Client: The target is a methyltransferase FkbM domain-containing protein from Segetibacter aerophilus, possibly just one domain of it.

Target sequence: MKIIDAGGNIGGTSIFFHNIFPGAKFIIVEPDNGNFDVLQKNIKQNNFGSYKLIKGGLWSKCCYLKIDRDFRDKNDWSVQVVESEKPTDLLGYDIAGLMKLGNFDTIDILKIDIEGAEKKVFDDFNSVSAFLSKTRFIAIEIHDEYNCREQINDCLLQNNFIFFTAGELTIGANKSLVFNVQSFLPANASNEFV

Starting nanobody, numbered sequentially along the chain: QVQLQESGGGLVQAGGSLRLSCAASGNLLIDMLLGWYRQAPGKEREFVAGIFLTGTNYADSVKGRFTISRDNAKNTVYLQMNSLKPEDTAVYYCAAGDISLQKRYWGQGTQVTVSS

Backbone model:
């Protein structure tokens, strides 16, 4: 089983997966220095057998990123990540780049919780189609303050995913890669809306 | 918040079979990490089987004998236990892990006793 945990924080979600799937291969991506330090300690302490930890942000391409702070708005959610033309300490990776670094041909579970950067990740349909075609399941937290839910849902539909909302997550299954997907879904689940 | 209730435990002879059920109320299990754990007297609780979406895993001691499955319409997870051995005697617990909240919910357990 091949798992990408984008926005890994301190490793809690990956530890939950590892407790059930200790033989799984992990790629875990976290941009925050403090979180990444704790992530490294937690993964080592839990004896992960196969993993790749990446300090960086999930993005639409491999690039340098920077934090764009608006001091006129003191709300933390107004902090944005943008591309930088010059080298920075914050690297951006697309899914294809992460797959290369972790030696993944396919993705069984793509977990995304990246605080609004999902809008940018899903802006390029060709890039999205390339990684979704190799993905069995997606679990994504869509941050609605960025008005990207309809666009992300359209990407999933056009790439032959059936999906539903469960709590804060949109859970999608690739109909081209997952057999008998209808027997998996609850009878009352919406497969196209949140 | 999820409440879990196990059923189907009991006494069985070695080589026999049992099916455990774990019904959930309060929230859906579909996006949760689901597992069966067991605790024999004087031992630590150990992993038996787990399921997430369609992916499954088993402890080496039960592989090929036990099968985890789920019925999302009934919000229920199952453990089919075949070719039972005396060393399978334990209290069996259902667990559900919420990956977003990083919180795990446990059932009260059901006793399985395998006589030789």
């Amino acid at each position: 089983m091949k798992i990408i945990d984008a926005g890994g924080n301190i490793g809690g979600t990956s530890i939950f997966f590892h407790n059930i799937f200790p033989g799984a291969k992990f790629i875990i991506v976290e941009p925050d220095n403090g979180n990444f330090d704790v992530l490294q300690k937690n993964i080592k302490q839990n004896n992960f057998g196969s993993y790749k930890l990446i300090k960086g942000g999930l993005w639409s391409k491999c690039c340098y990123l920077k934090i764009d702070r608006d001091f006129r708005d003191k709300n933390d959610w107004s902090v944005q990540v943008v591309e930088s033309e010059k080298p920075t300490d914050l690297l951006g990776y697309d899914i294809a780049g992460l797959m290369k670094l972790g030696n993944f041909d396919t993705i069984d579970i793509l977990k995304i919780d990246i605080e609004g950067a999902e809008k940018k990740v899903f802006d390029d349909f060709n890039s999205v189609s390339a990684f979704l075609s190799k993905t069995r399941f997606i679990a994504i937290e869509i941050h609605d303050e960025y008005n990207c839910r309809e666009q992300i849902n359209d990407c999933l539909l056009q790439n032959n995913f059936i999906f539903f909302t469960a709590g804060e997550l949109t859970i999608g299954a690739n109909k081209s890669l997952v057999f008998n997907v209808q027997s998996f879904l609850p009878a009352n689940a919406s497969n196209e809306f949140v | 918040q999820v409440q879990l209730q196990e059923s189907g435990g009991g006494l069985v002879q070695a080589g026999g079979s049992l099916r455990l059920s774990c019904a959930a109320s309060g929230n859906l299990l579909i996006d949760m990490l689901l597992g069966w754990y067991r605790q024999a007297p004087g031992k630590e609780r150990e992993f038996v089987a787990g399921i997430f979406l369609t992916g499954t895993n088993y402890a080496d001691s039960v592989k090929g004998r036990f099968t985890i499955s789920r019925d999302n319409a009934k919000n229920t997870v199952y453990l089919q236990m075949n070719s039972l051995k005396p060393e399978d005697t334990a209290v069996y617990y259902c667990a559900a892990g919420d990956i977003s909240l990083q919180k795990r919910y446990w059932g009260q357990g059901t006793q399985v006793t395998v006589s030789s």

Consultant: All structures and changes in binding discussed here are computed from modelled interfaces rather than measured.

Client: What does F52W do? The binder's F52, in CDR2, rests against target F17, F21 and I109.

Consultant: It is predicted to be strongly beneficial and becomes the reference. Tryptophan keeps those partners and reaches target F137 and I171, so the larger ring probably fills a hydrophobic pocket more completely. The gain comes even though binder I99 loses some contacts, including a backbone hydrogen bond to target T13.

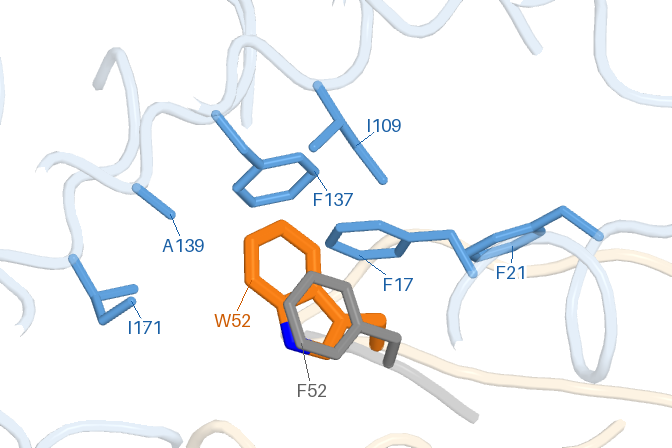
F52W among target F17, F21, I109, F137 and I171, with the old side chain gray, the new one orange and target residues blue. Only one of the repeated predictions is pictured each time, with dashes for its possible hydrogen bonds; the text goes by what most predictions agree on, which may be fewer bonds.

Client: What about Q102D, in CDR3? The glutamine lies against target G12 and F16.

Consultant: This mutant underperforms badly in silico and is dropped. The model cannot place the binder reliably, so there are no new contacts to interpret. Aspartate is shorter and charged, and may be costly to bury beside an aromatic ring.

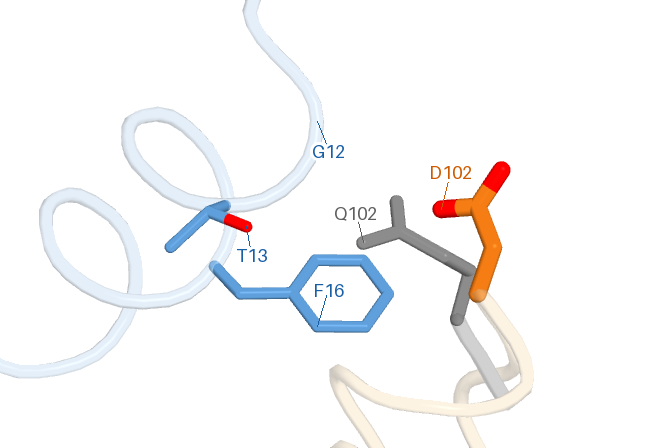
Q102D with target G12, T13 and F16.

Client: And I51V/T54V? Both are in CDR2, where I51 grazes target I20 and T54 touches target F184.

Consultant: The pair is expected to hurt, so the reference stays. V51 remains marginal, while V54 keeps target F184 and adds F137. These contacts do not explain the loss, and neither substitution can be singled out.

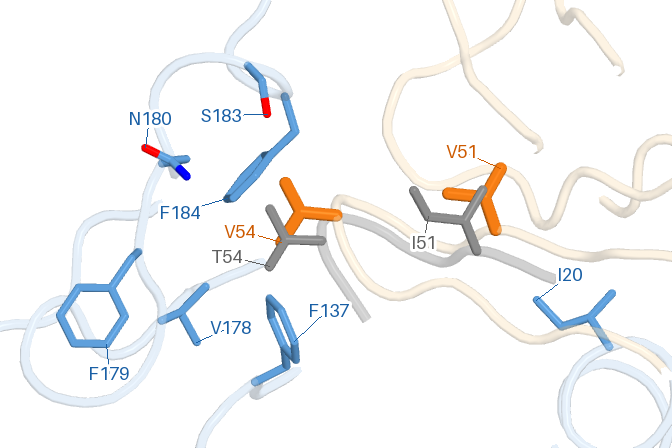
I51V/T54V with nearby target residues including I20, F137 and F184.

Client: How does Q102K fare, replacing the glutamine next to target G12 and F16?

Consultant: It is predicted to be neutral and is not adopted. Lysine keeps both contacts and hydrogen-bonds to target T13. Its long, flexible chain seems able to stand in for glutamine here, though the new bond brings no clear advantage.

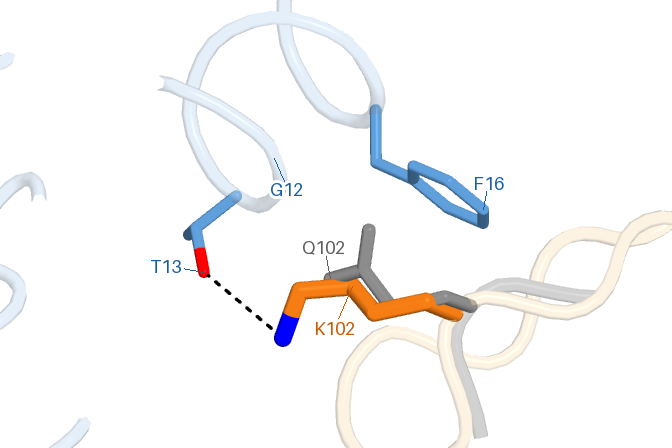
Q102K with target G12, T13 and F16.

Client: In CDR2, L53 sits against target F137 and I171. What happens with L53Y?

Consultant: It is strongly deleterious in the predictions, leaving no trustworthy model of the complex. Leucine stays. A rigid ring with a hydroxyl may simply not fit a hydrophobic space that accommodates leucine.

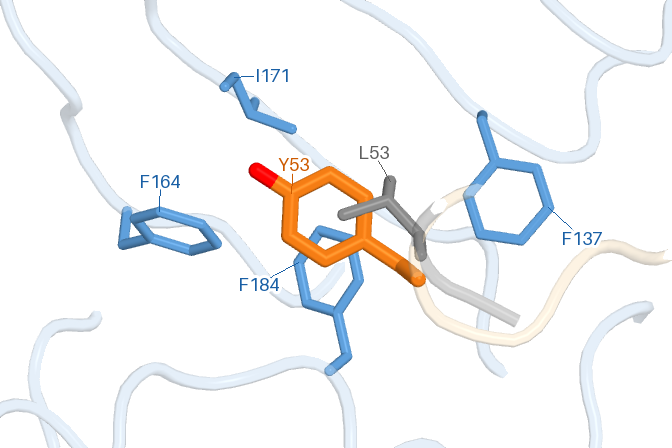
L53Y with target F137, F164, I171 and F184.

Client: Consider W52I/R104Q. W52 occupies the pocket of target F17, F21, I109, F137 and I171, and R104, in CDR3, touches target N19.

Consultant: The mutant falls far short of the reference in silico and is discarded. Its binding geometry is uncertain. Removing the large ring is a plausible cause, given what tryptophan adds over phenylalanine, but R104Q could contribute too.

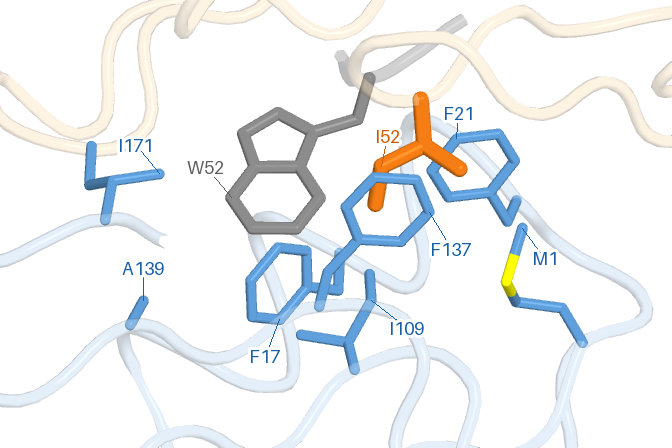
W52I with target residues including F17, F21, I109, F137 and I171.

Client: What of T54Y, at the threonine beside target F184?

Consultant: That is expected to hurt a great deal, and threonine is retained. No dependable binding arrangement emerges. Aromatic neighbours might seem to invite another ring, but there may be too little room for one.

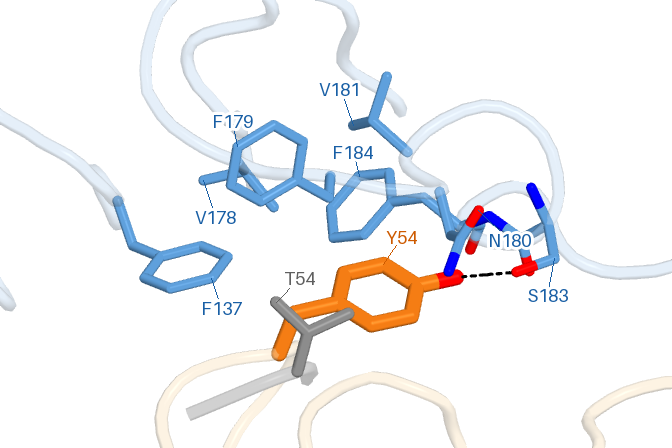
T54Y with target residues including F137, V178 and F184.

Client: How about G55L? This CDR2 glycine only brushes target F21 and F137.

Consultant: It outperforms the reference by a wide margin in silico and replaces it, so the binder now carries F52W/G55L. Leucine nestles against target M1, F21, I109 and F137. It likely covers hydrophobic surface that glycine, lacking a side chain, leaves open, extending the patch around binder W52.

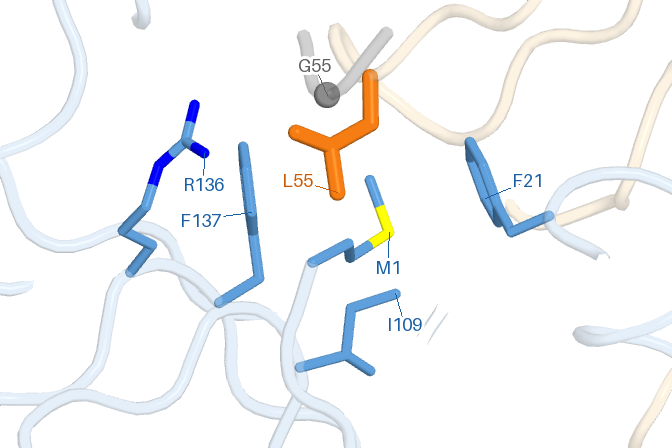
G55L with target M1, F21, I109, R136 and F137.

Client: What does L33V/S100D change? In CDR1, L33 contacts target F16, F17 and I20, while S100, in CDR3, skims target L169.

Consultant: The pair is predicted to be beneficial, and both join the reference. V33 keeps the same partners. D100 lies against target E168 and L169 and hydrogen-bonds to the E168 backbone, though it also approaches the like-charged target E141. Binder Q102 gains a hydrogen bond to the target T13 backbone, and binder R104 shifts from target N19 to F16. Better anchoring of CDR3 may explain the gain, but neither substitution is tested alone.

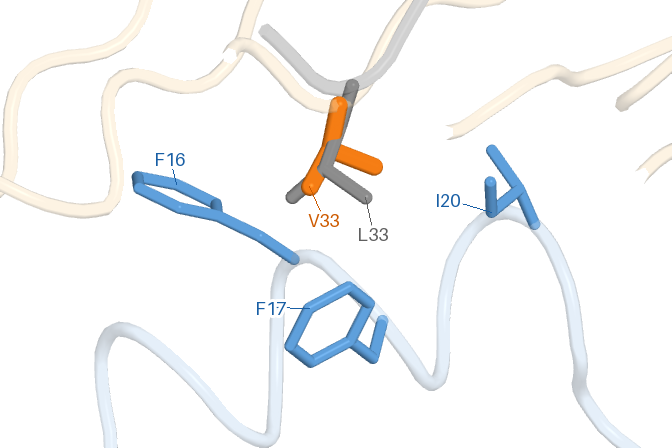
L33V with target F16, F17 and I20.

Client: What does Q102K do in this background, where the glutamine hydrogen-bonds to both the side chain and backbone of target T13?

Consultant: Here it is expected to hurt severely, so glutamine stays. Lysine loses those bonds and sits near target K111, another positive charge. The same substitution is neutral in the earlier background, which suggests that glutamine now has a more specific job. A tolerated substitution need not stay tolerated once its neighbours change.

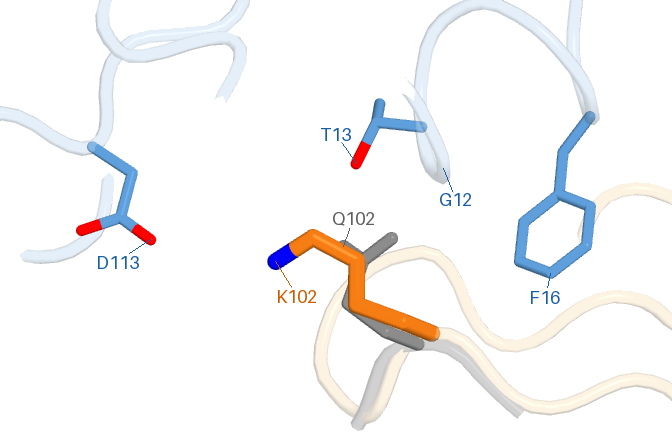
Q102K with target G12, T13, F16 and D113.

Client: And I99A? That CDR3 isoleucine lies against target T13, F16, K111 and L169.

Consultant: It underperforms heavily in silico and is not kept. Alanine still touches target T13 and F16 but no longer reaches K111 or L169, and binder D100 loses its hold on target E168. Isoleucine's bulk probably both fills this site and steadies the loop.

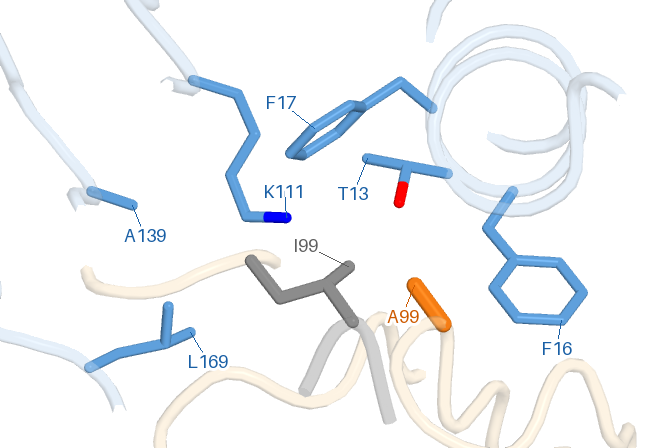
I99A with target residues including T13, F16, K111 and L169.

Client: Take T54D/D98T. T54 touches target F184, and D98, in CDR3, makes only glancing contact with target F16.

Consultant: Together they are predicted to be highly deleterious, leaving the reference unchanged. D54 forms a salt bridge with target R136 and touches F137 and F184, while T98 stays peripheral. However, binder V33 loses target F17, and binder I99 loses target K111 and L169. The salt bridge apparently cannot offset the poorer packing, though either substitution could be responsible.

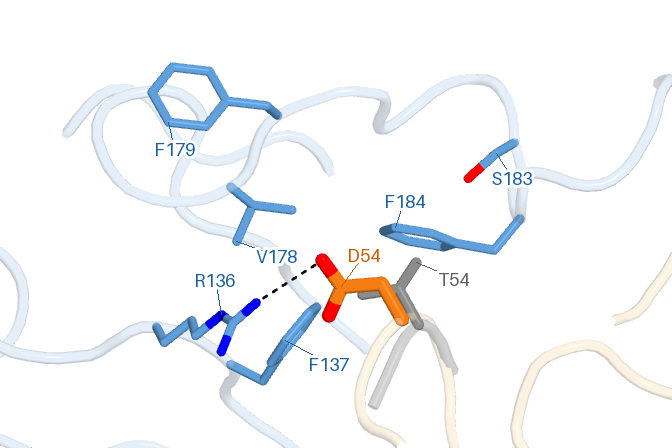
T54D with target residues including R136, F137 and F184.

Client: What about G50E/I51V, at two CDR2 positions that scarcely reach target I20?

Consultant: This mutant is expected to hurt greatly and is set aside, with no reliable placement on the target. A charged side chain in place of glycine might crowd target I20. Yet I51V also appears in an earlier deleterious pair, so the blame remains open.

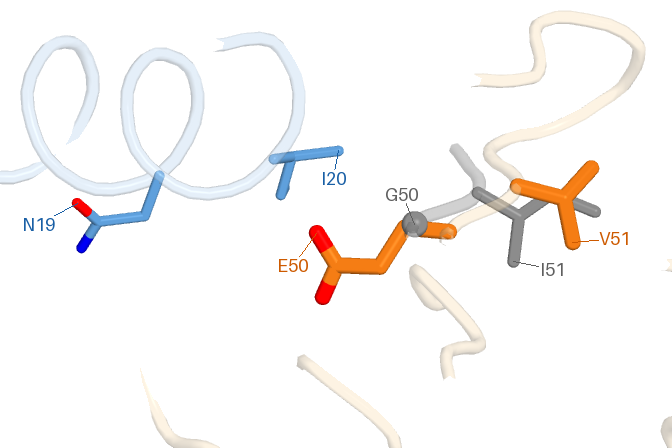
G50E/I51V with target N19 and I20.

Client: N57, in CDR2, hydrogen-bonds to the backbone of target I20 and touches F21. How does N57I do?

Consultant: It underperforms sharply in silico, and asparagine remains. Isoleucine contacts target I20 and F21, but its side chain cannot hydrogen-bond. Binder L55 also loses target I109, and binder Q102 loses a bond to target T13. Although binder I99 gains backbone hydrogen bonds, these and the hydrophobic contact seem a poor exchange for the original anchor.

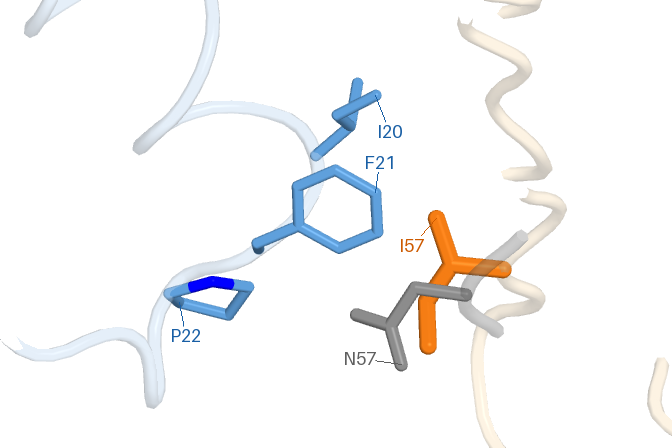
N57I with target I20, F21 and P22.

Client: And L34V, at a CDR1 residue that has hardly any contact with target I20?

Consultant: The predicted effect is neutral, so the reference keeps leucine. Valine is just as remote from the target, which probably explains the tolerance. Hydrogen bonds appear between binder N72 and the target L185 backbone, and between the binder I99 backbone and target T13, without a clear benefit.

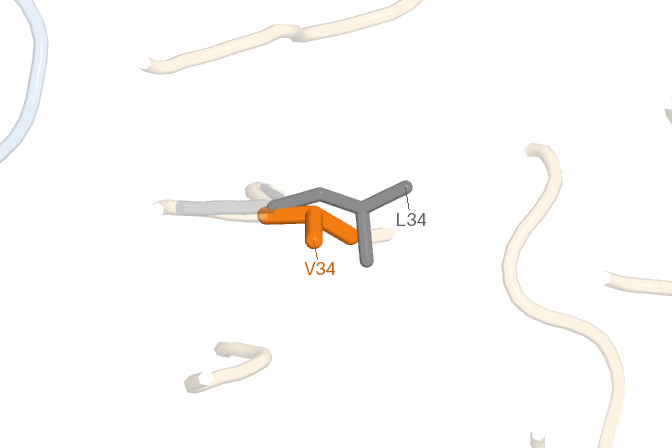
L34V, with no target residue near enough to be drawn.

Client: What happens with N57P, replacing the asparagine that bonds to the target I20 backbone and touches F21?

Consultant: It is predicted to be very deleterious and is not carried forward. Proline keeps the contact with target F21 but lacks the hydrogen bond, and binder Q102 loses its bond to the target T13 backbone. Proline may also strain the binder, but the missing bond to target I20 is what it shares with isoleucine, making that the simpler explanation.

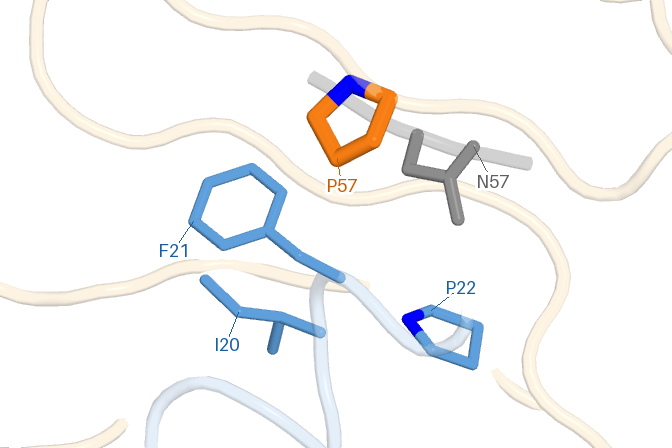
N57P with target I20, F21 and P22.

Client: How about G50R/I99M? G50 is just within reach of target I20, and I99 contacts target T13, F16, K111 and L169.

Consultant: The pair underperforms drastically in silico, yields no credible binding arrangement, and is dropped. Arginine may be too large for the glycine's place, or flexible methionine may fit less snugly than branched isoleucine. Their effects cannot be separated.

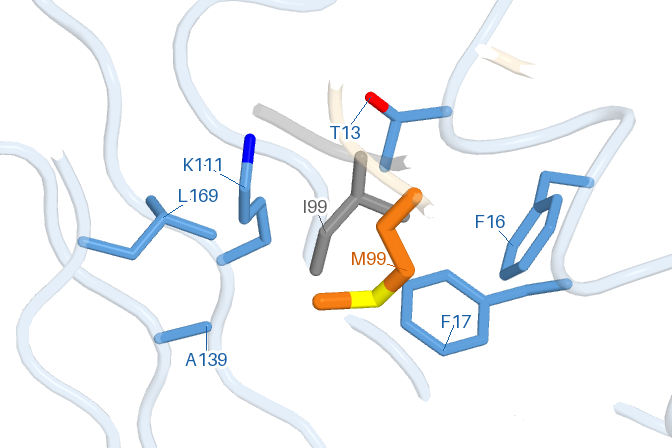
I99M with target residues including T13, F16, K111 and L169.

Client: What does D98M do, given that the aspartate only grazes target F16?

Consultant: It is expected to hurt substantially, so aspartate stays. Methionine makes no closer contact. Binder D100 gains a salt bridge with target K111 but loses its hydrogen bond and contact with target E168, and binder V33 loses target F17. D98 may therefore help shape CDR3 despite its slight direct contact.

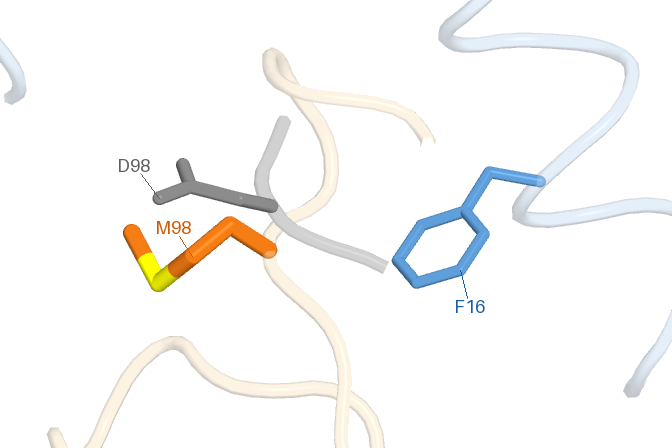
D98M with target F16.

Client: Which design is best overall?

Consultant: The one carrying L33V/F52W/G55L/S100D. It far outperforms the starting nanobody in silico, and its interface is predicted with confidence.

Final sequence: QVQLQESGGGLVQAGGSLRLSCAASGNLLIDMVLGWYRQAPGKEREFVAGIWLTLTNYADSVKGRFTISRDNAKNTVYLQMNSLKPEDTAVYYCAAGDIDLQKRYWGQGTQVTVSS

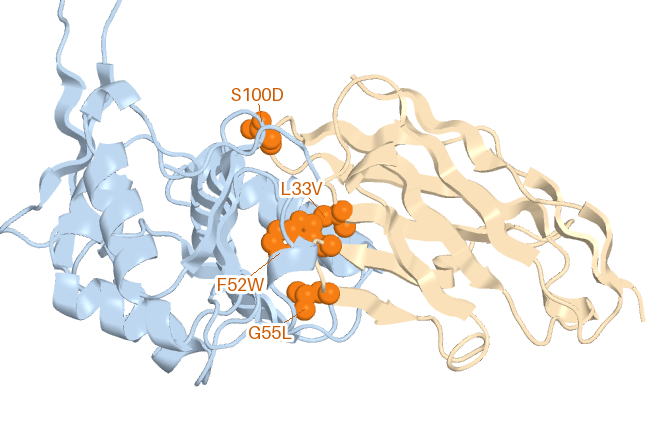
The whole final complex, with the target pale blue, the binder pale orange and side chains that differ from the start as orange spheres.

Client: What does this target want from a binder?

Consultant: The predictions favor well-fitted hydrophobic coverage, held by a few specific hydrogen bonds. The largest predicted gains come from binder W52 and L55, a big aromatic and an aliphatic side chain that together cover target M1, F17, F21, I109 and F137. Beside them, the models prefer leucine at binder position 53 and a small threonine at 54. Binder V33 meets target F16, F17 and I20, while binder I99 supplies branched bulk against target T13, F16, K111 and L169. Binder I30 and D31 also contact the target, but are untested.

For polar anchors, the predictions favor binder N57 bonding to the target I20 backbone and binder Q102 bonding to target T13. Binder D100 bonds to the target E168 backbone, although its benefit is seen only together with V33.

They argue against tyrosine at binder 53 or 54, shrinking 99 to alanine, losing the hydrogen bond at 57, putting a charge at 102, and replacing D98 merely because it has little contact. Large charged residues at binder 50 also look risky, though that evidence comes only from paired substitutions.